The target is a DUF3846 domain-containing protein from unclassified Caudoviricetes.

Target sequence: MATQTALIIPADGSPVREVEYQDKDSYRTMSDGVGGTITTCPGFTMDAWANDDGFALALPLNVRVSQAVRAAYPYGIVGDVIIPKLTPTKRAKLTKMGLL

Starting binder sequence: MAEEAVRRVLEAIRRRFPDPEELERLFLRLVELVAEILPSEEALERFIESRLEFIEEVLDGNEPDVEQALRYQIAQFEALRRRRAQ

Predicted starting complex, target first:
Amino acid sequence: MATQTALIIPADGSPVREVEYQDKDSYRTMSDGVGGTITTCPGFTMDAWANDDGFALALPLNVRVSQAVRAAYPYGIVGDVIIPKLTPTKRAKLTKMGLL
Amino acid sequence: MAEEAVRRVLEAIRRRFPDPEELERLFLRLVELVAEILPSEEALERFIESRLEFIEEVLDGNEPDVEQALRYQIAQFEALRRRRAQ
């Protein structure tokens, strides 16, 4: 199927990364991107995934994402965040959020 | 190491808030809960340092937001501890 692009927003403050993947590899790509089982990352208007065990594993605070979603979710996001299937519309929204 | 990081957060709380006692108590409770879960002192230290970063960079030292976040996180870790004790 089609090649897709996902955005990884690392918790350690390193530059955001884009990764290409095939539709058939979508779950594995998302799971690898967060380092485990995925859950919905709150505060986005698009699919965004975080590590389902993030608090239990004491993953580091993702300052950039936490600030971006603060109005909707003021409790803090931990770990790397991955956003699947980038489109021009999603990129524009992410730029407006300060994440691109 | 972890003890020093705890001290730095407590000092930051005292410096920023005129009546810091409840926030200090909540933070220490959170540290106690997380210390039971994390696999090493190094991991605990990193968690504690991230709390200072959260208070200062994400919440901008807004006292009601800090209290709310600490209570939320305490509740999450208390629930996790209960599940593991089953």
């Amino acid at each position: 199927m089609a090649t897709q692009t996902a955005l990884i927003i690392p918790a350690d403050g390193s530059p955001v990364r884009e990764v290409e993947y095939q539709d058939k590899d979508s779950y594995r790509t998302m799971s690898d991107g967060v380092g485990g089982t995925i859950t919905t990352c709150p505060g986005f208007t698009m699919d965004a995934w975080a590590n389902d065990d993030g608090f239990a594993l004491a993953l580091p605070l993702n300052v950039r994402v936490s600030q971006a979603v603060r109005a909707a979710y003021p409790y803090g996001i931990v770990g790397d965040v991955i956003i699947p299937k980038l489109t021009p519309t999603k990129r524009a929204k992410l730029t407006k959020m300060g994440l691109l | 190491m972890a003890e020093e990081a705890v001290r730095r957060v407590l000092e930051a709380i005292r410096r920023r808030f005129p009546d810091p006692e409840e926030l200090e108590r909540l933070f220490l409770r959170l540290v106690e809960l997380v210390a039971e879960i994390l696999p090493s002192e190094e991991a605990l230290e990193r968690f504690i340092e991230s709390r200072l970063e959260f208070i200062e960079e994400v919440l901008d030292g807004n006292e009601p937001d800090v209290e709310q976040a600490l209570r939320y996180q305490i509740a999450q870790f208390e629930a996790l501890r209960r599940r593991r004790a089953q």

All structures and binding effects described here are inferred by computation, not observed in experiments.

## Step 1: E57D

E57D in the binder, compared with the starting design, produces looser predicted binding. It shortens an acidic side chain on helix 3. Neither version has a reliable placement on the target, so contacts cannot explain the difference. The start remains the incumbent, the design to beat.

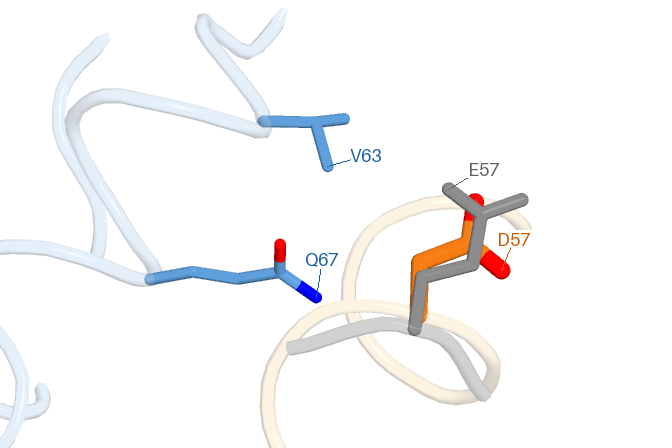
E57D near target Val63 and Gln67, with the old side chain gray, the new one orange and target residues blue. These views use one predicted model apiece and draw its polar contacts as dashes; the text counts only contacts that most of the models share.

## Step 2: Q68M and R84Y

The Q68M, R84Y variant may well bind less tightly than the incumbent, by prediction. Both substitutions make helix 4 less polar, but the docking stays uncertain and the pair is dropped.

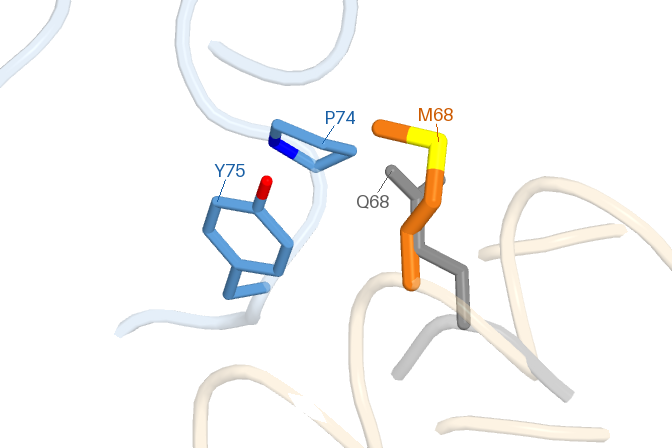
Q68M with target Pro74 and Tyr75.

## Step 3: L38I and E57A

The computed effect of L38I with E57A is unfavorable. One moves the branch point of a loop side chain, and the other removes a charge from helix 3. With no dependable pose, the cause is unclear.

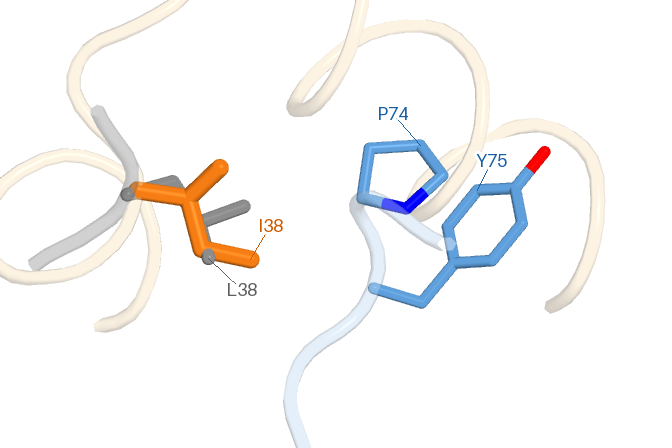
L38I with target Pro74 and Tyr75, the old binder overlaid on the new pose.

## Step 4: F54V

F54V produces looser modelled binding than the incumbent. Helix 3 gives up an aromatic ring for a small side chain less suited to helices. Either could matter, but there is no settled interface to consult.

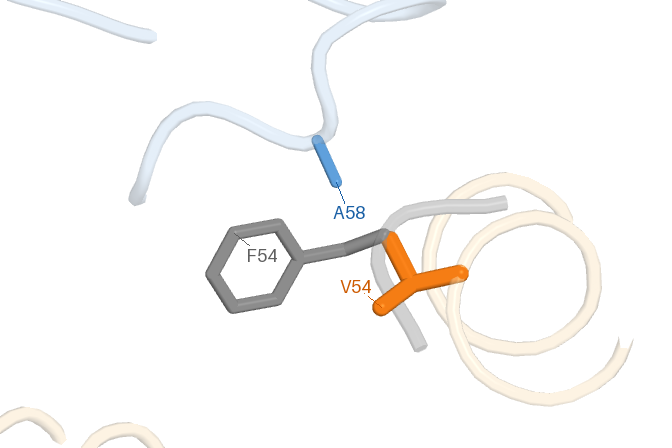
F54V with target Ala58, the old binder overlaid on the new pose.

## Step 5: L59F and D65Y

The L59F, D65Y variant is expected to bind less tightly than the incumbent. Adding rings to helices 3 and 4 leaves the binder's placement unresolved.

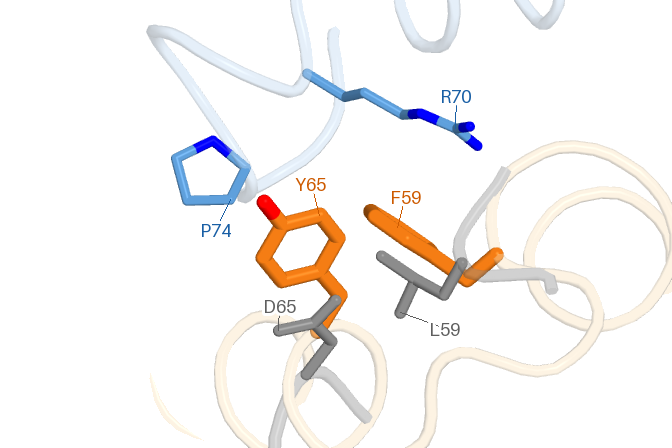
L59F and D65Y with target Arg70 and Pro74.

## Step 6: L59V

For L59V, the predicted effect is unfavorable. Larger and smaller replacements of binder Leu59 have now both appeared in poorer designs, though only this one stands alone, and no trustworthy pose shows why.

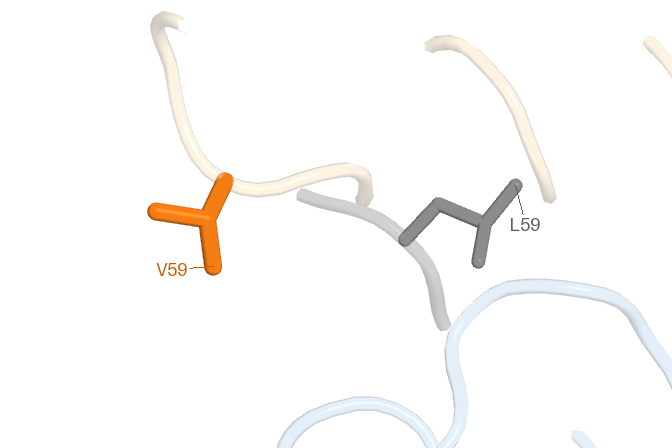
L59V, the old binder overlaid on the new pose, with no target residue close enough to draw.

## Step 7: E53L and E57Q

E53L with E57Q produces roughly equivalent predicted binding. Two negative charges leave helix 3 without a convincing pose emerging, and the incumbent stays.

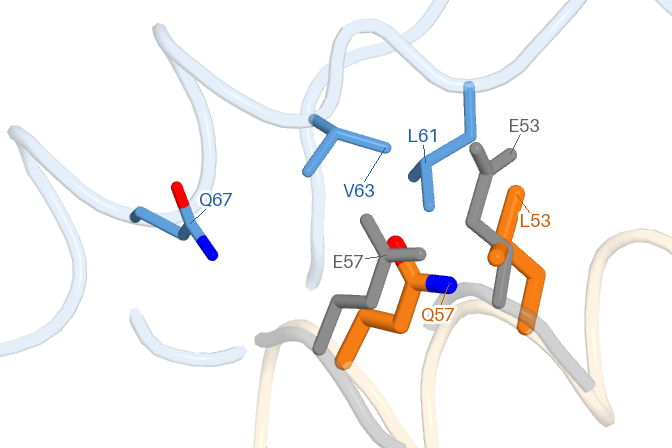
E53L and E57Q with target Leu61, Val63 and Gln67.

## Step 8: E57W

Taken alone, E57W is modelled to bind less tightly than the incumbent. A bulky indole on helix 3 does not settle the docking, so the loss has no structural explanation. Glu57 stays in the binder.

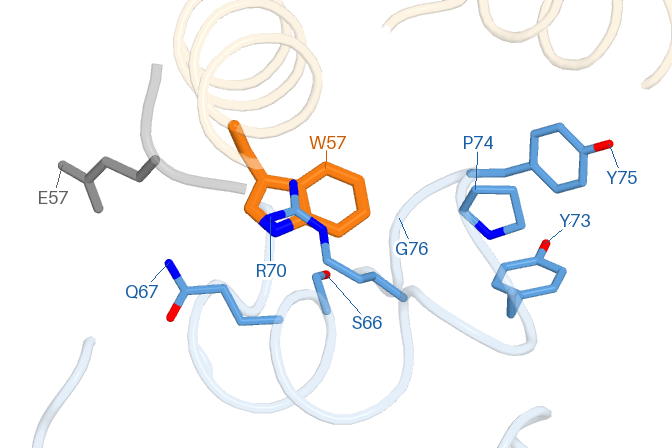
E57W with target residues including Gln67, Arg70 and Tyr75.

## Step 9: F77Y and L80I

The computed effect of F77Y with L80I is favorable, and a credible pose now appears. On binder helix 4, Tyr77 rests against target Phe55 and Ala58, while Ile80 meets target Phe55 and Ala56. A ring and a branched aliphatic chain plausibly suit this nonpolar patch, although their predecessors were similar and neither can take sole credit. This variant becomes the incumbent.

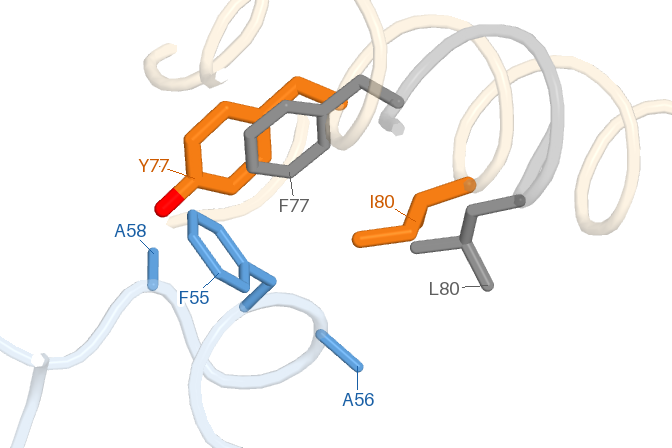
F77Y and L80I with target Phe55, Ala56 and Ala58.

## Step 10: A69I and Y72F

A69I with Y72F produces much tighter predicted binding. Both sit on helix 4. Ile69 touches target Tyr75, as alanine did, but offers the ring more hydrocarbon surface. Binder Phe72 also stays against Tyr75, while giving up the tyrosine's contact with target Phe55 and hydrogen bond to target Tyr73.

Elsewhere, binder Val34 and Ile37 on helix 2 reach target Ala58 and Leu57, respectively, and binder Phe54 shifts from target Ser66 and Gly76 to Val63. Better nonpolar packing may outweigh the lost hydrogen bond. Both substitutions are carried forward.

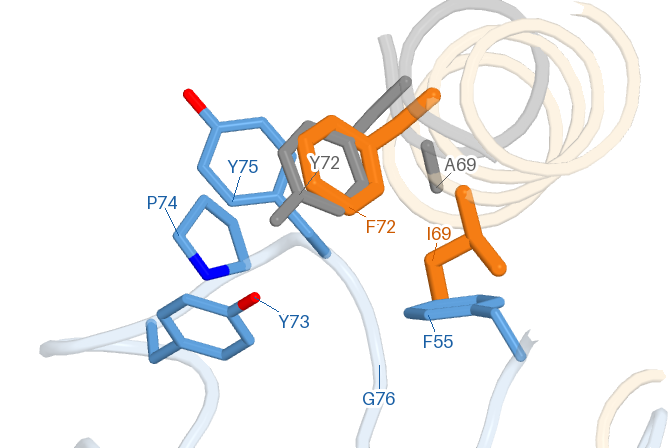
A69I and Y72F with target Phe55, Tyr73 and Tyr75.

## Step 11: Y77L

Taken alone, Y77L is expected to bind far less tightly than the incumbent. Where the binder's tyrosine covered target Phe55 and Ala58, leucine only grazes Phe55. Binder Gln73 also loses its hydrogen bond to the backbone of target Tyr75, and a new contact between binder Phe72 and target Phe55 does not compensate. The position seems to need the reach of the tyrosine, which stays.

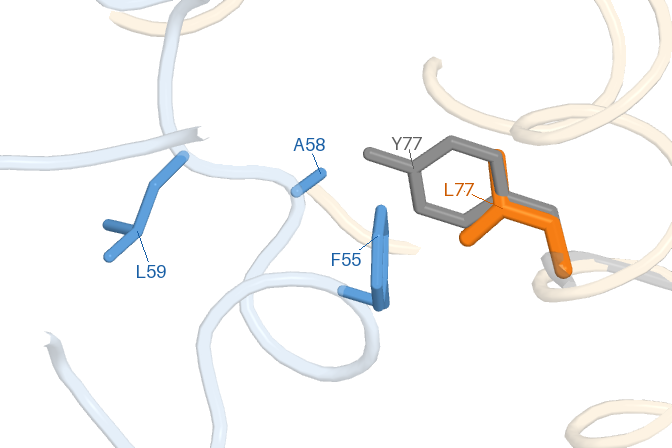
Y77L with target Phe55, Ala58 and Leu59.

## Step 12: R51L and D65T

The predicted effect of R51L with D65T is favorable. On helix 3, Leu51 lies against target Leu61 as arginine did, now matching one nonpolar side chain with another. On helix 4, Asp65 only brushed target Arg70, and Thr65 has no lasting contact.

Binder Phe47 moves from target Ala58 to Leu61, and binder Phe54 returns from target Val63 to Ser66 and Gly76. A more hydrophobic setting for Leu61 is a reasonable explanation, though neither substitution is tested alone. Both join the incumbent.

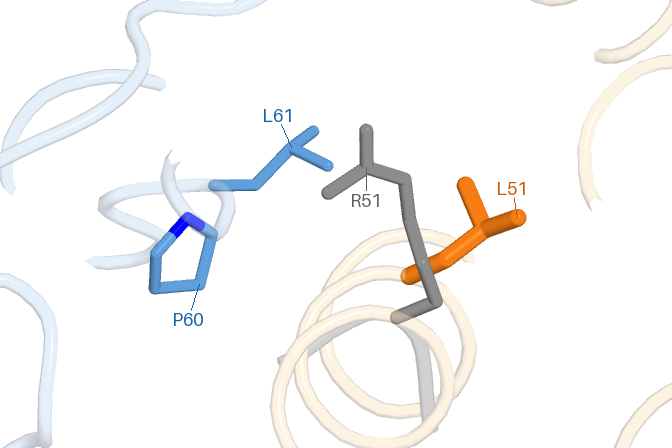
R51L with target Pro60 and Leu61.

## Step 13: F72W

F72W produces tighter modelled binding than the incumbent and is kept. The binder's phenylalanine touched only target Tyr75, whereas tryptophan spans Tyr75 and Phe55, probably helped by its broader ring system. Binder Gln73 loses contact with Phe55, but binder Glu57 now meets target Val63 and hydrogen bonds through its backbone to target Gln67.

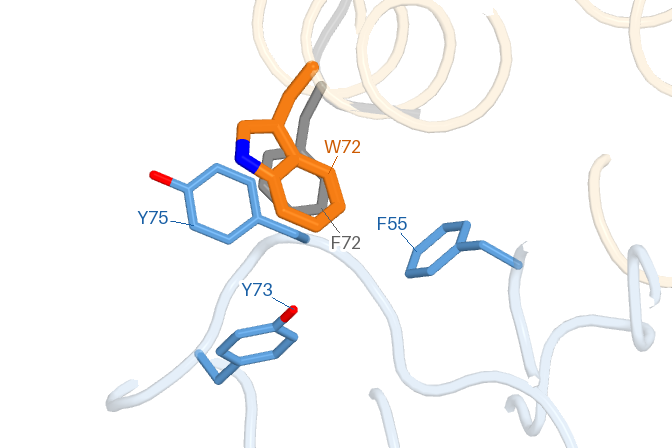
F72W with target Phe55, Tyr73 and Tyr75.

## Step 14: I37L and V58A

The I37L, V58A variant is predicted to bind far less tightly than the incumbent. On helix 2, Leu37 keeps target Ala58 but loses Leu57. On helix 3, binder Val58 sat against target Ser66, Gln67 and Arg70, and alanine hardly reaches even Gln67.

Binder Phe54 also leaves target Ser66 and Gly76, while binder Gln68 gains target Pro74 and Tyr75. Thinner packing on two helices probably accounts for the loss, and both substitutions are discarded.

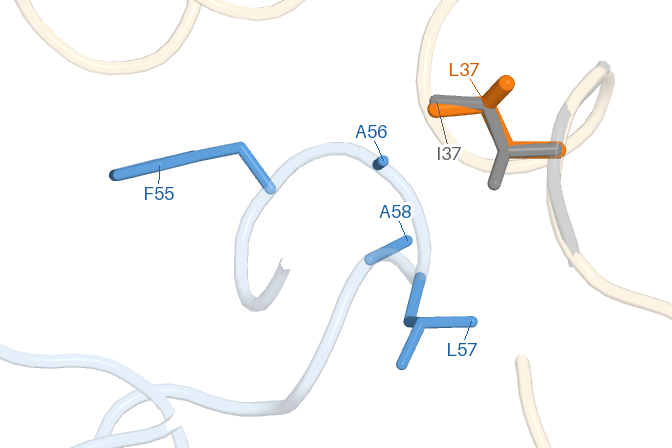
I37L with target Phe55, Ala56, Leu57 and Ala58.

## Step 15: W72F and I80L

The computed effect of W72F with I80L is unfavorable. Binder Phe72 here touches both target Phe55 and Tyr75, so any advantage of tryptophan may lie in how fully it covers them. Binder Leu80 keeps target Ala56 but loses Phe55, and binder Ile69 slips off target Pro74. The result agrees with step 13 without isolating position 80, and the incumbent stands.

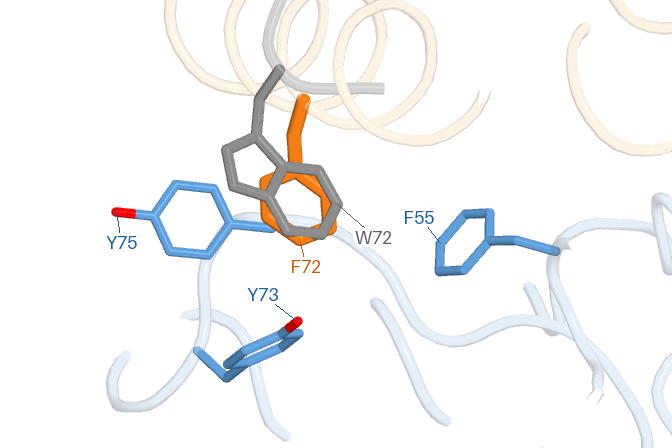
W72F with target Phe55, Tyr73 and Tyr75.

## Step 16: I69A and Y77I

I69A with Y77I produces looser predicted binding. Binder Ala69 retains target Tyr75 but no longer reaches Pro74, and binder Ile77 retains target Phe55 but loses Ala58. Binder Glu57 also parts from target Val63 and Gln67. Both smaller side chains seem to leave target surface uncovered, and neither is kept.

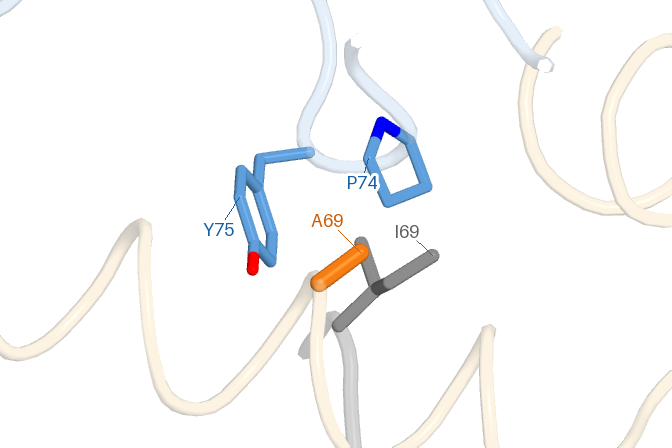
I69A with target Pro74 and Tyr75.

## Step 17: V34Y and R84Q

The V34Y, R84Q variant is expected to bind far less tightly than the incumbent, and its pose is no longer reliable. Previously, Val34 on binder helix 2 touched target Ala58, and Arg84 on helix 4 hydrogen bonded to the backbone of target Ala56. Tyrosine may be too bulky or glutamine too short, but the model cannot tell us which. The pair is dropped.

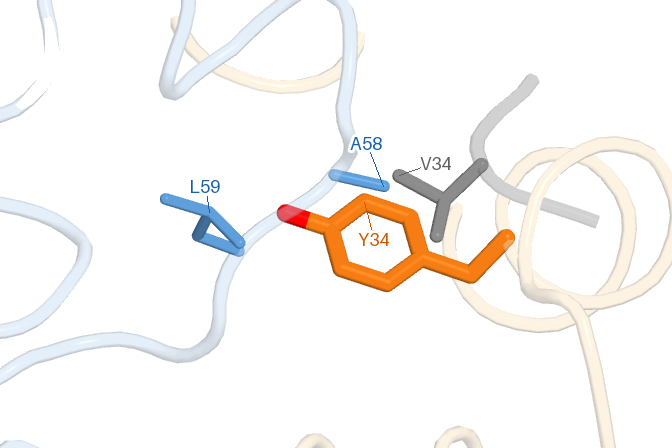
V34Y with target Ala58 and Leu59.

## Step 18: F54Y and Y77F

The predicted effect of F54Y with Y77F is strongly unfavorable. Binder Tyr54 keeps target Leu61 and Ser66, but trades contact with Gly76 for a hydrogen bond to the backbone of target Pro74. Binder Phe77 keeps the tyrosine's partners, target Phe55 and Ala58.

Binder Val34, Phe47 and Glu57 lose target Ala58, Leu59 and Val63, respectively. Accommodating the new hydroxyl may displace the binder, though removing the one at position 77 could also contribute. The incumbent stays.

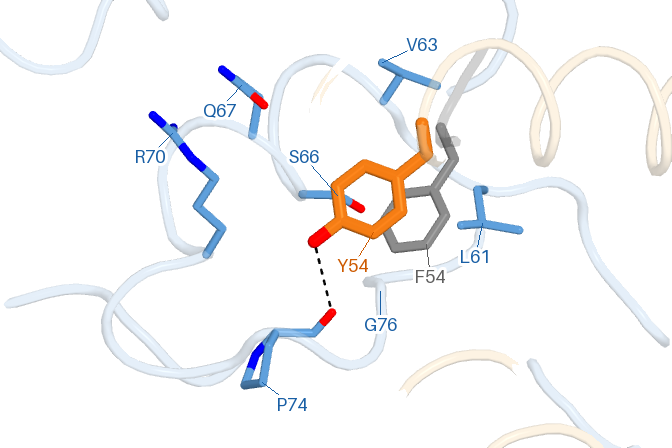
F54Y with target residues including Leu61, Ser66, Pro74 and Gly76.

## What the target wants

The best design is that of step 13, which carries R51L, D65T, A69I, Y72W, F77Y and L80I. It has a confidently modelled interface and far tighter predicted binding than the start.

Final binder sequence: MAEEAVRRVLEAIRRRFPDPEELERLFLRLVELVAEILPSEEALERFIESLLEFIEEVLDGNEPTVEQILRWQIAQYEAIRRRRAQ

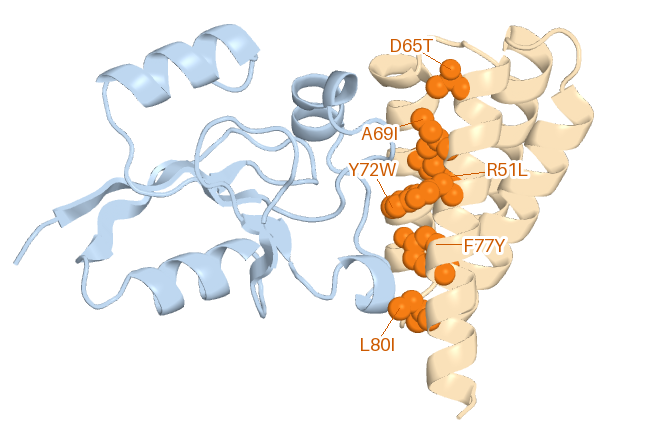
The final complex, with the target pale blue, the binder pale orange and side chains that differ from the start as orange spheres.

The predictions favor broad nonpolar coverage of the target's Phe55 and Tyr75 by binder helix 4. Trp72 spans both rings, Tyr77 covers Phe55 and Ala58, and the branched Ile69 and Ile80 meet Pro74 and Tyr75 on one side and Phe55 and Ala56 on the other. The preferences at 72 and 77 have the firmest support, since single substitutions test them.

On binder helix 3, the favored design places hydrophobic Phe47, Leu51 and Phe54 around target Leu61, with Val58 against target Ser66, Gln67 and Arg70. Compact aliphatic Val34, Ile37 and Leu38 cover target Ala58. Polar binder residues supply hydrogen bonds to the target backbone: Ser50 to Leu61, Gln73 to Tyr75 and Arg84 to Ala56.

The predictions argue against an aliphatic residue at binder position 77 and against shrinking Trp72. Less certainly, because the substitutions came in pairs, they discourage alanine at 58 or 69, leucine at 37 or 80, tyrosine at 34 or 54, and glutamine at 84. Overall, they favor preserving close nonpolar packing over trading it for an extra hydrogen bond.